The target is the circadian clock oscillator protein KaiA from Cyanophyceae.

Target sequence: MRTADRQALLQQLKLDYSHILINYFTPDAPSPEKIDKFINALFCANIPVPQIIEMHMELIDEFSVQLKLEGLSDDTLLDYRLTLIDILAHLCELYRRSVPK

Starting antibody Fv, with VH and VL each numbered sequentially: VH: DVQLQESGPSLVKPSQTLSLTCSVTGDFTPILLWSWIRKFPGNRLEYMGYVNRRGKPNYNPSLKSRISITRDTSKNQYYLDLNSVTTEDTATYYCANPILGYWGQGTLVTVSA VL: DIVLTQSPATLSVTPGNSVSLSCRASQSVESYLHWYQQKSHESPRLLIKAATTRVSGIPSRFSGSGSGTDFTLSINSVETEDFGMYFCQQLYTKQLTFGGGTKLEIK

Here is the predicted structure of the unmutated complex.
């Protein structure tokens, strides 16, 4: 994959992840199908796990004050951590099933 | 990087509506609050308000009867409408996220007959 | 509204000397305070976020200190490119406010 095409993919994945992250534990939670589609996109693009974690940490740093101003509690940031754990657990299971015996 | 660019008229007559557009390009994923800020002659900065990702606005109370901030996510644009302007609304207008430190270049709008 | 009072209004300095700019809040803003630089005909440039954290790419001669109501921006060994306006901005409440500014000018 060309460097410019990979950067565009990562930018789109960051946007998709941000929408999942903000809504996961709210009434506007994305459907299981949308979440599965995102996880499969990470898997098929072979995105390194450390890069997914960097994406998450960047978003948390950038969001925290803006969310505070909107009246969201520190418990919301803990929910974001749980969202990451759920995504990584599902992704890890996909890698496990793809390993040859 | 994110880039913000204001566009709109530089001259508006009193009692008319001032309408500006902010075009957003680049990595705008970090932006949850889409703000307008103005700088008066004499270097006073005034936060005007924002619109959030769900389209819900929060306005400076001094402007609340005259201001509208809206967003079109399909075009990556957001807008300022300020009704019933007077010469006191002459200022440089910025689209910005001052929390993250992102600012457009600013556009001078003069209100005069 | 949270009022931010900056002092002095104007600070004259010879390049090479060090200065400190003050920002006082009318009530505690904890560490939710930004420092901005604005030169003539330019957009504001974020220098220090959260009272003390220098933004990437900002020279190390800039530093911020304080919390609560009293905040200081320090510039060690002022350079000619540093002259201009400096604003503090609180982000503790959604009614964001800016200080009146300090003009840093050549002596």
């Amino acid at each position: 994959m060309r460097t410019a095409d990979r950067q565009a993919l990562l930018q789109q994945l960051k946007l998709d992840y941000s929408h999942i992250l903000i809504n996961y534990f709210t009434p506007d939670a994305p459907s299981p199908e949308k979440i599965d589609k995102f996880i499969n996109a990470l898997f098929c693009a072979n995105i390194p796990v450390p890069q997914i974690i960097e994406m998450h940490m960047e978003l948390i740093d950038e969001f925290s004050v803006q969310l505070k101003l909107e009246g969201l509690s520190d418990d919301t940031l803990l929910d974001y951590r749980l969202t990451l754990i759920d995504i990584l657990a599902h992704l890890c299971e996909l890698y496990r099933r793809s390993v040859p015996k | 990087d994110v880039q913000l660019q204001e566009s709109g008229p530089s001259l508006v007559k009193p009692s008319q509506t001032l309408s500006l557009t902010c075009s957003v390009t680049g990595d705008f994923t970090p932006i949850l609050l889409w703000s307008w800020i103005r700088k008066f002659p004499g270097n006073r900065l005034e936060y005007m308000g924002y619109v959030n990702r769900r389209g819900k606005p929060n306005y400076n109370p001094s402007l609340k009867s005259r201001i509208s901030i809206t967003r079109d996510t399909s075009k990556n644009q957001y807008y300022l409408d300020l009704n019933s302007v007077t010469t006191e609304d002459t200022a440089t207008y910025y689209c910005a996220n001052p929390i993250l430190g992102y600012w457009g270049q600013g556009t001078l709008v003069t209100v005069s007959a | 509204d949270i009022v931010l009072t900056q002092s002095p209004a104007t600070l004259s300095v010879t390049p090479g000397n060090s200065v400190s700019l003050s920002c006082r809040a009318s009530q505690s803003v904890e560490s939710y305070l930004h420092w901005y630089q604005q030169k003539s005909h330019e957009s504001p440039r974020l220098l220090i976020k959260a009272a003390t954290t220098r933004v990437s790419g900002i020279p190390s001669r800039f530093s911020g200190s304080g919390s609560g109501t009293d905040f200081t921006l320090s510039i060690n060994s002022v350079e000619t490119e540093d002259f201009g306006m400096y604003f503090c901005q609180q982000l503790y409440t959604k009614q964001l406010t800016f200080g009146g500014g300090t003009k840093l000018e050549i002596k």

All structures and effects on binding described here are computed predictions, not measurements.

## Design 1: VH L32K

Introduced into the starting binder, VH L32K gives a predicted affinity that is severely compromised. The CDR-H1 leucine rests against target F63, Q66 and L67, and its backbone hydrogen-bonds to Q66. The lysine variant cannot be placed reliably on KaiA, possibly because a charge is costly in this largely hydrophobic setting.

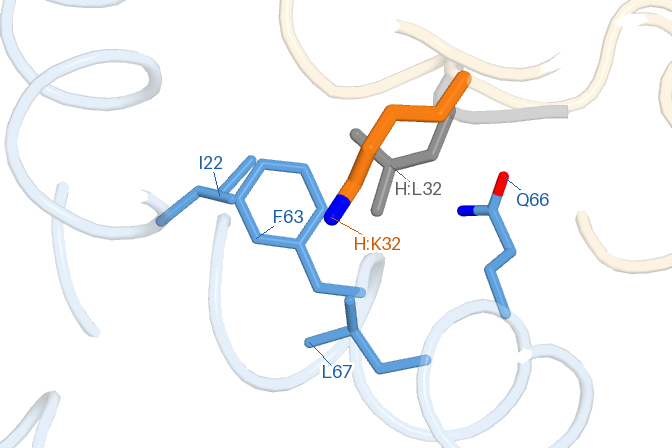
VH L32K superposed on the earlier pose, with the old side chain gray, the new one orange, and target I22, F63, Q66 and L67 blue. In every panel, a dashed line is a polar contact in that particular model; a bond that most other predictions lack is treated as absent in the text.

## Design 2: VH L100N

The VH L100N mutation is predicted to spare affinity for the target. In CDR-H3, the leucine's packing against target E62 and Q66 gives way to a hydrogen bond with the E62 backbone, and VH L33 gains contact with target L69. The gains appear to offset the losses, and the mutation is not kept.

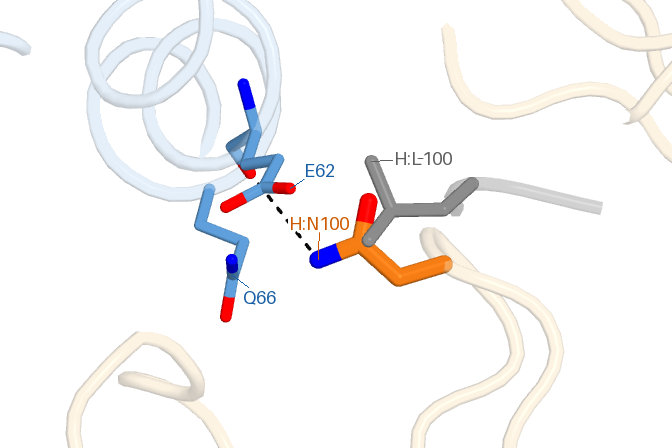
VH L100N with target E62 and Q66.

## Design 3: VL L91Y

When introduced into this binder, VL L91Y has essentially no effect on modelled binding. Leucine and tyrosine both contact target V65 from CDR-L3, and the larger ring finds no new partner. Leucine is retained.

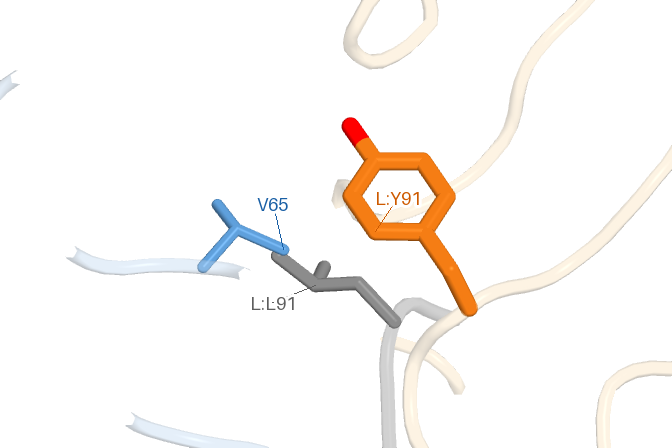
VL L91Y with target V65.

## Design 4: VH L33V, Y50F and N97G

Together, VH L33V, Y50F and N97G give a far lower predicted affinity, with no well-defined complex. In the starting design, VH L33 lies against target Q66 and E70 and hydrogen-bonds to Q66 through its backbone, while VH Y50 and N97 hydrogen-bond to E70 and Q66, respectively. Removing the hydroxyl and amide may deprive these target residues of polar partners, but no single mutation can be blamed.

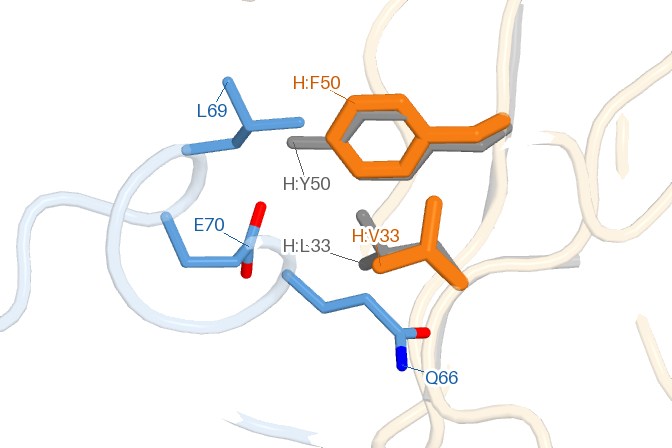
VH L33V and Y50F superposed on the earlier pose, with target Q66, L69 and E70.

## Design 5: VH L32S

The VH L32S mutation compromises predicted affinity for the target and leaves the binding mode uncertain. Serine is probably too small and polar to replace the leucine's packing against target F63, Q66 and L67.

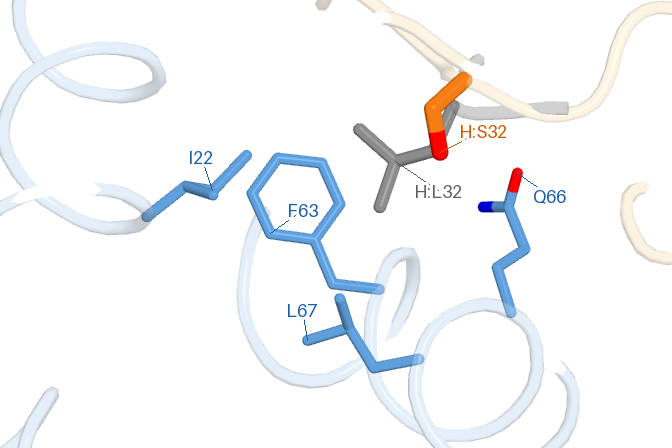
VH L32S superposed on the earlier pose, with target I22, F63, Q66 and L67.

## Design 6: VH T29D with VL L91F and Y92A

When combined, VH T29D, VL L91F and VL Y92A greatly impair modelled binding. Beforehand, VH T29 grazes target L15, S18, L59 and F63, VL L91 contacts target V65, and the VL Y92 backbone hydrogen-bonds to target K68. No dependable complex emerges afterwards. A carboxylate near a mostly nonpolar patch is one plausible cause, although the CDR-L3 mutations may also contribute.

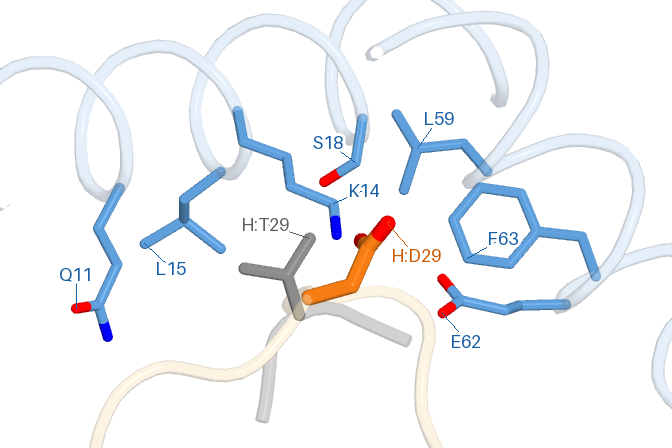
VH T29D superposed on the earlier pose, with target residues including L15, S18, L59 and F63.

## Design 7: VH N52L, I99S and L100R

Introduced together, VH N52L, I99S and L100R give a sharply reduced computed affinity. Leucine cannot reproduce the hydrogen bond from VH N52 in CDR-H2 to target E70. In CDR-H3, polar residues replace I99, which covers target V65, Q66 and L69, and L100, which meets target E62 and Q66. The new contacts are unresolved, and any of these changes could be responsible.

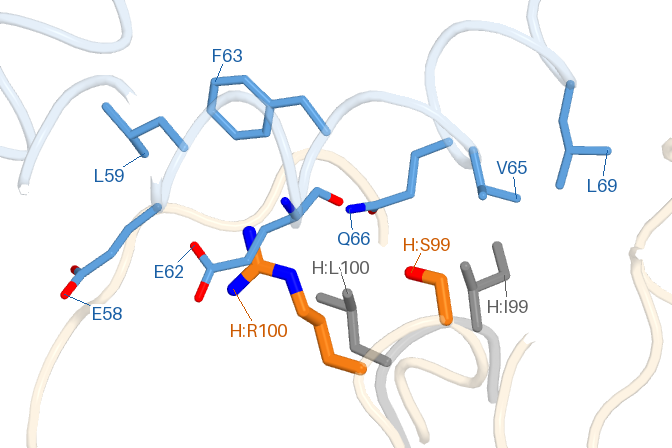
VH I99S and L100R superposed on the earlier pose, with target residues including E62, V65, Q66 and L69.

## Design 8: VH G26P

The VH G26P mutation leaves predicted affinity about the same. The CDR-H1 glycine has no persistent contact with KaiA, whereas proline brushes target L15, and VH F28 gains packing against target H19. These additions seem too peripheral to matter, and glycine stays.

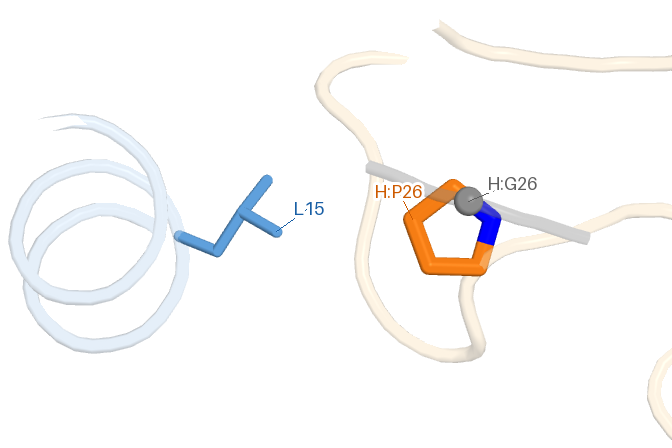
VH G26P with target L15, the earlier binder superposed on the new pose.

## Design 9: VL Y32W

When introduced into this binder, VL Y32W has no appreciable effect on predicted binding. Either aromatic ring in CDR-L1 lies against target V65 and K68, suggesting that tyrosine already covers the useful surface. A new contact between VL K94 and target L69 brings no evident benefit, and the starting design remains the best so far.

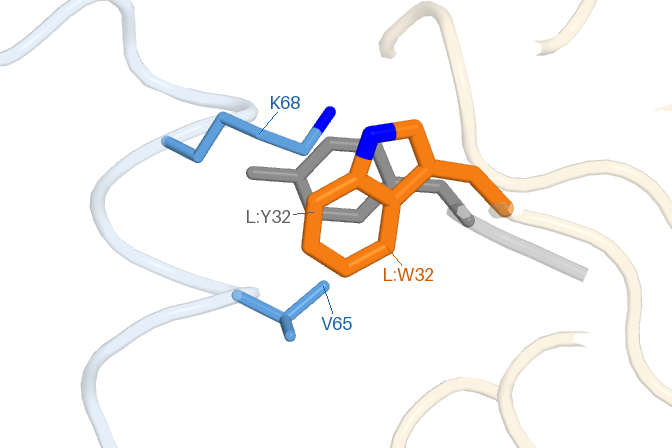
VL Y32W with target V65 and K68.

## Design 10: VL S31K

Introduced into the binder, VL S31K gives a predicted affinity that is improved. Neither serine nor lysine at this CDR-L1 position touches KaiA consistently, so the contacts do not explain the gain. Longer-range attraction to the site's acidic residues is one possibility. The mutation is carried forward.

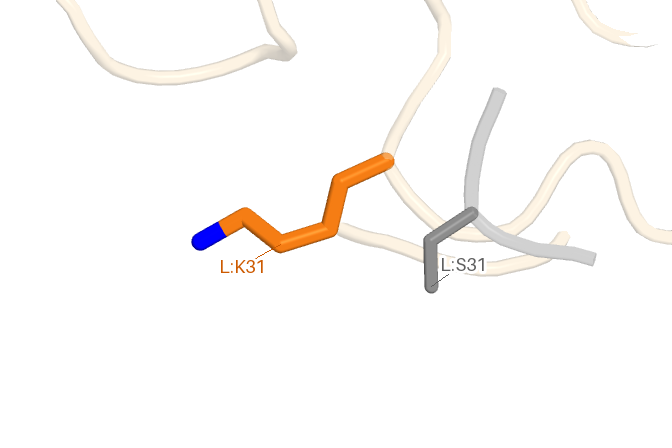
VL S31K, with no target residue close enough to be drawn.

## Design 11: VH L32K

In the binder carrying VL S31K, the VH L32K mutation again severely compromises predicted affinity. Here the leucine sits among target I22, F63, Q66 and L67, with its backbone hydrogen-bonded to Q66. The variant has no reliable binding mode, consistent with lysine being a poor fit while this position is so enclosed.

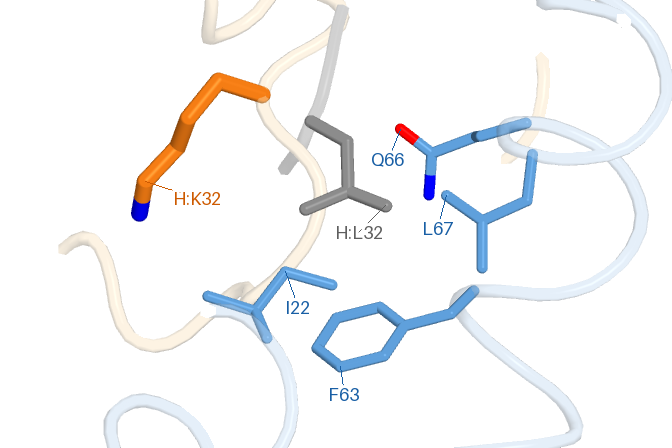
VH L32K superposed on the earlier pose, with target I22, F63, Q66 and L67.

## Design 12: VH L32R and I99S with VL K94R

When introduced together, VH L32R, VH I99S and VL K94R strongly impair modelled binding, and the resulting interface is uncertain. VL K94 only skims target L69, whereas VH L32 packs around target F63 and VH I99 spans target V65, Q66 and L69. Loss of the hydrophobic VH side chains is the likelier cause, though this design does not separate the effects.

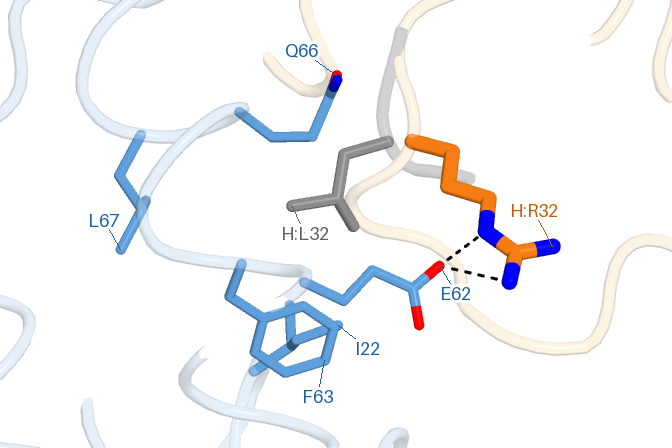
VH L32R with target I22, E62, F63, Q66 and L67.

## Design 13: VH L100N

Introduced into the best design so far, VH L100N gives a lower predicted affinity. Packing against target E62 and Q66 is lost, and the asparagine hydrogen-bonds to Q66 instead of the E62 backbone it reaches in design 2. This bond may compensate less well, although the contacts do not show why VL S31K should alter the result.

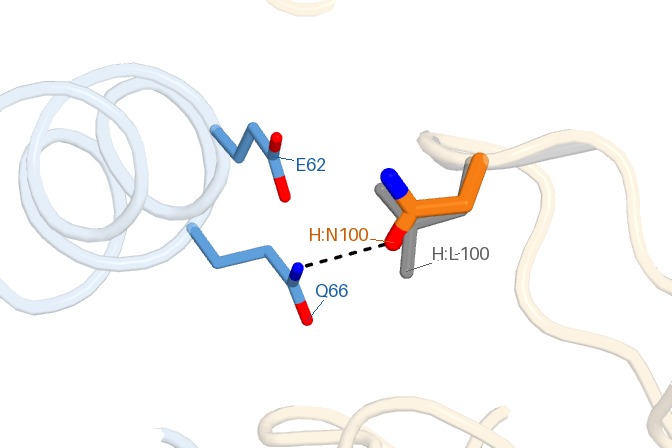
VH L100N with target E62 and Q66, the earlier binder superposed on the new pose.

## Design 14: VH L32V and Y50N with VL T93M

The VH L32V, VH Y50N and VL T93M mutations heavily compromise computed affinity and yield no trustworthy complex. Valine may fall short of the surface around target F63, and asparagine may not reproduce the tyrosine's hydrogen bond and packing with target E70. VL T93 makes only glancing contact with target L69, but a contribution from its replacement cannot be excluded.

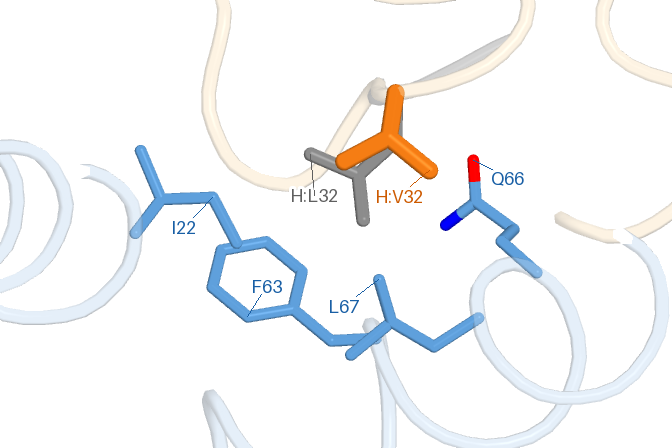
VH L32V superposed on the earlier pose, with target I22, F63, Q66 and L67.

## Design 15: VH P30D

When introduced into this binder, VH P30D improves predicted binding to the target. The CDR-H1 proline contacts target E62 and makes a backbone hydrogen bond to Q66, whereas aspartate hydrogen-bonds to target H19. VH F28 gains packing against target K14, L15 and S18. Meanwhile, VH L32 loses its contacts with target Q66 and L67 but keeps F63.

Replacing the rigid proline probably lets the loop settle differently, with histidine a suitable partner for the carboxylate. VH P30D joins VL S31K in the best design so far.

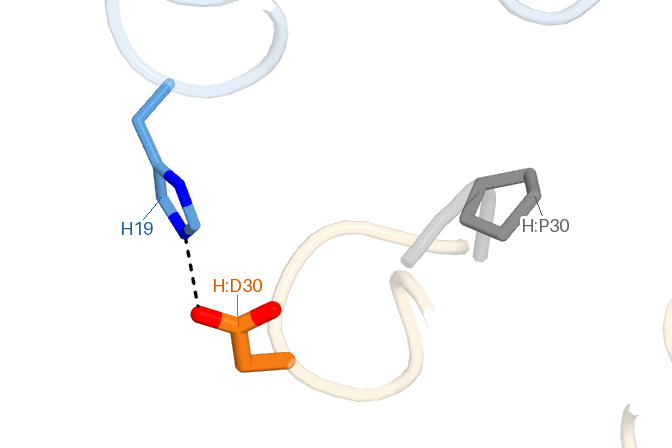
VH P30D with target H19, the earlier binder superposed on the new pose.

## Design 16: VH T29V, L32K and L100N

Introduced together, VH T29V, L32K and L100N give an improved predicted affinity. VH K32 preserves the leucine's contact with target F63 and adds packing and a salt bridge with E62. VH N100 stays against target E62 and adds a hydrogen bond to its backbone. Neither residue at VH position 29 makes lasting contact.

Nearby, VH F28 and D30 gain packing against target H19, while F28 leaves target K14 and S18. VH D27 loses a hydrogen bond to target Q11 and approaches the like-charged E62.

The loop arrangement that follows VH P30D may allow the previously disfavored lysine to pair its charge, but no mutation in this set can be credited alone. All three are kept.

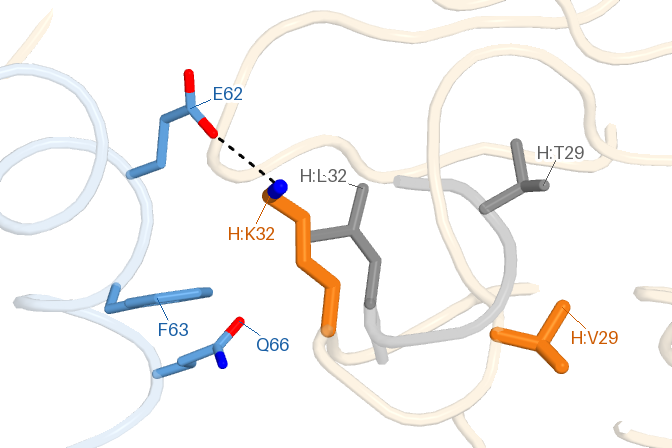
VH L32K and T29V with target E62, F63 and Q66.

## Design 17: VH Y50K, I99M and N100G

The VH Y50K, I99M and N100G mutations greatly compromise predicted affinity. They replace the tyrosine that bonds to and packs against target E70, the isoleucine on target V65 and Q66, and the asparagine at target E62. Lysine could in principle pair with E70, but no credible complex supports this. Lost packing and hydrogen bonds may both contribute, and the mutations are discarded.

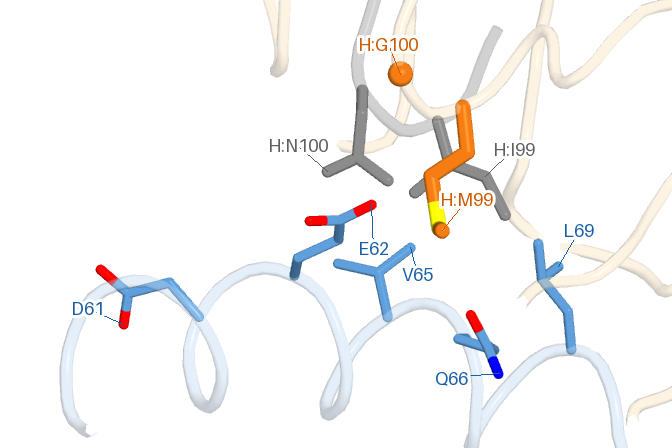
VH I99M and N100G with target D61, E62, V65, Q66 and L69.

## Final design and target preferences

Design 16 is the best overall, with far better predicted binding than the start and a confidently modelled interface. It carries VH T29V, P30D, L32K and L100N, plus VL S31K.

Final sequence: VH: DVQLQESGPSLVKPSQTLSLTCSVTGDFVDIKLWSWIRKFPGNRLEYMGYVNRRGKPNYNPSLKSRISITRDTSKNQYYLDLNSVTTEDTATYYCANPINGYWGQGTLVTVSA VL: DIVLTQSPATLSVTPGNSVSLSCRASQSVEKYLHWYQQKSHESPRLLIKAATTRVSGIPSRFSGSGSGTDFTLSINSVETEDFGMYFCQQLYTKQLTFGGGTKLEIK

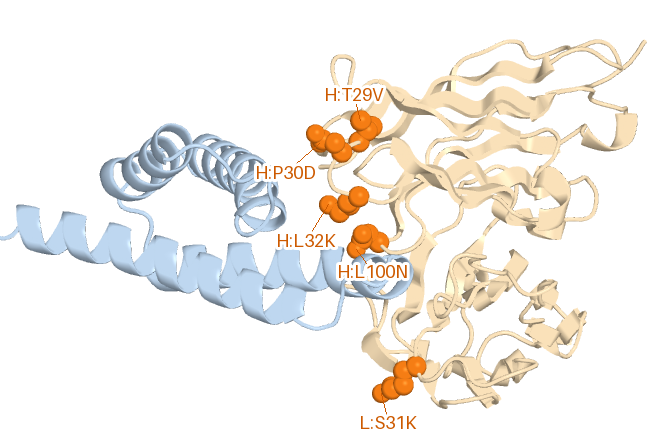
The final complex, with KaiA pale blue, the binder pale orange, and side chains that differ from the start as orange spheres.

The predictions favor a binder that covers KaiA's helical, nonpolar surface and supplies partners for the polar residues around it. In CDR-H1, hydrophobic VH F28 and I31 together cover target L15, H19, I22 and F63, and the VH I31 and L33 backbones hydrogen-bond to target Q66. Aspartate suits VH position 30, opposite target H19. Lysine at VH 32 and asparagine at VH 100 engage target E62, but appear beneficial only together and alongside VH D30 and V29. Before those changes, leucine is preferred at 32 and is at least as good at 100.

Elsewhere, the favored models retain hydrogen-bonding VH Y50 and N52 at target E70, branched hydrophobic VH I99 at target V65 and Q66, and a salt bridge from VL K49 to target D61. Lysine is favored at VL 31 despite lacking steady contact, while larger aromatics at VL 32 and 91 offer no predicted gain.

The predictions disfavor a small polar residue or an unpaired charge at an enclosed VH position 32. They also disfavor removing the partners of target E70 or replacing VH I99, although that evidence comes only from combined mutations.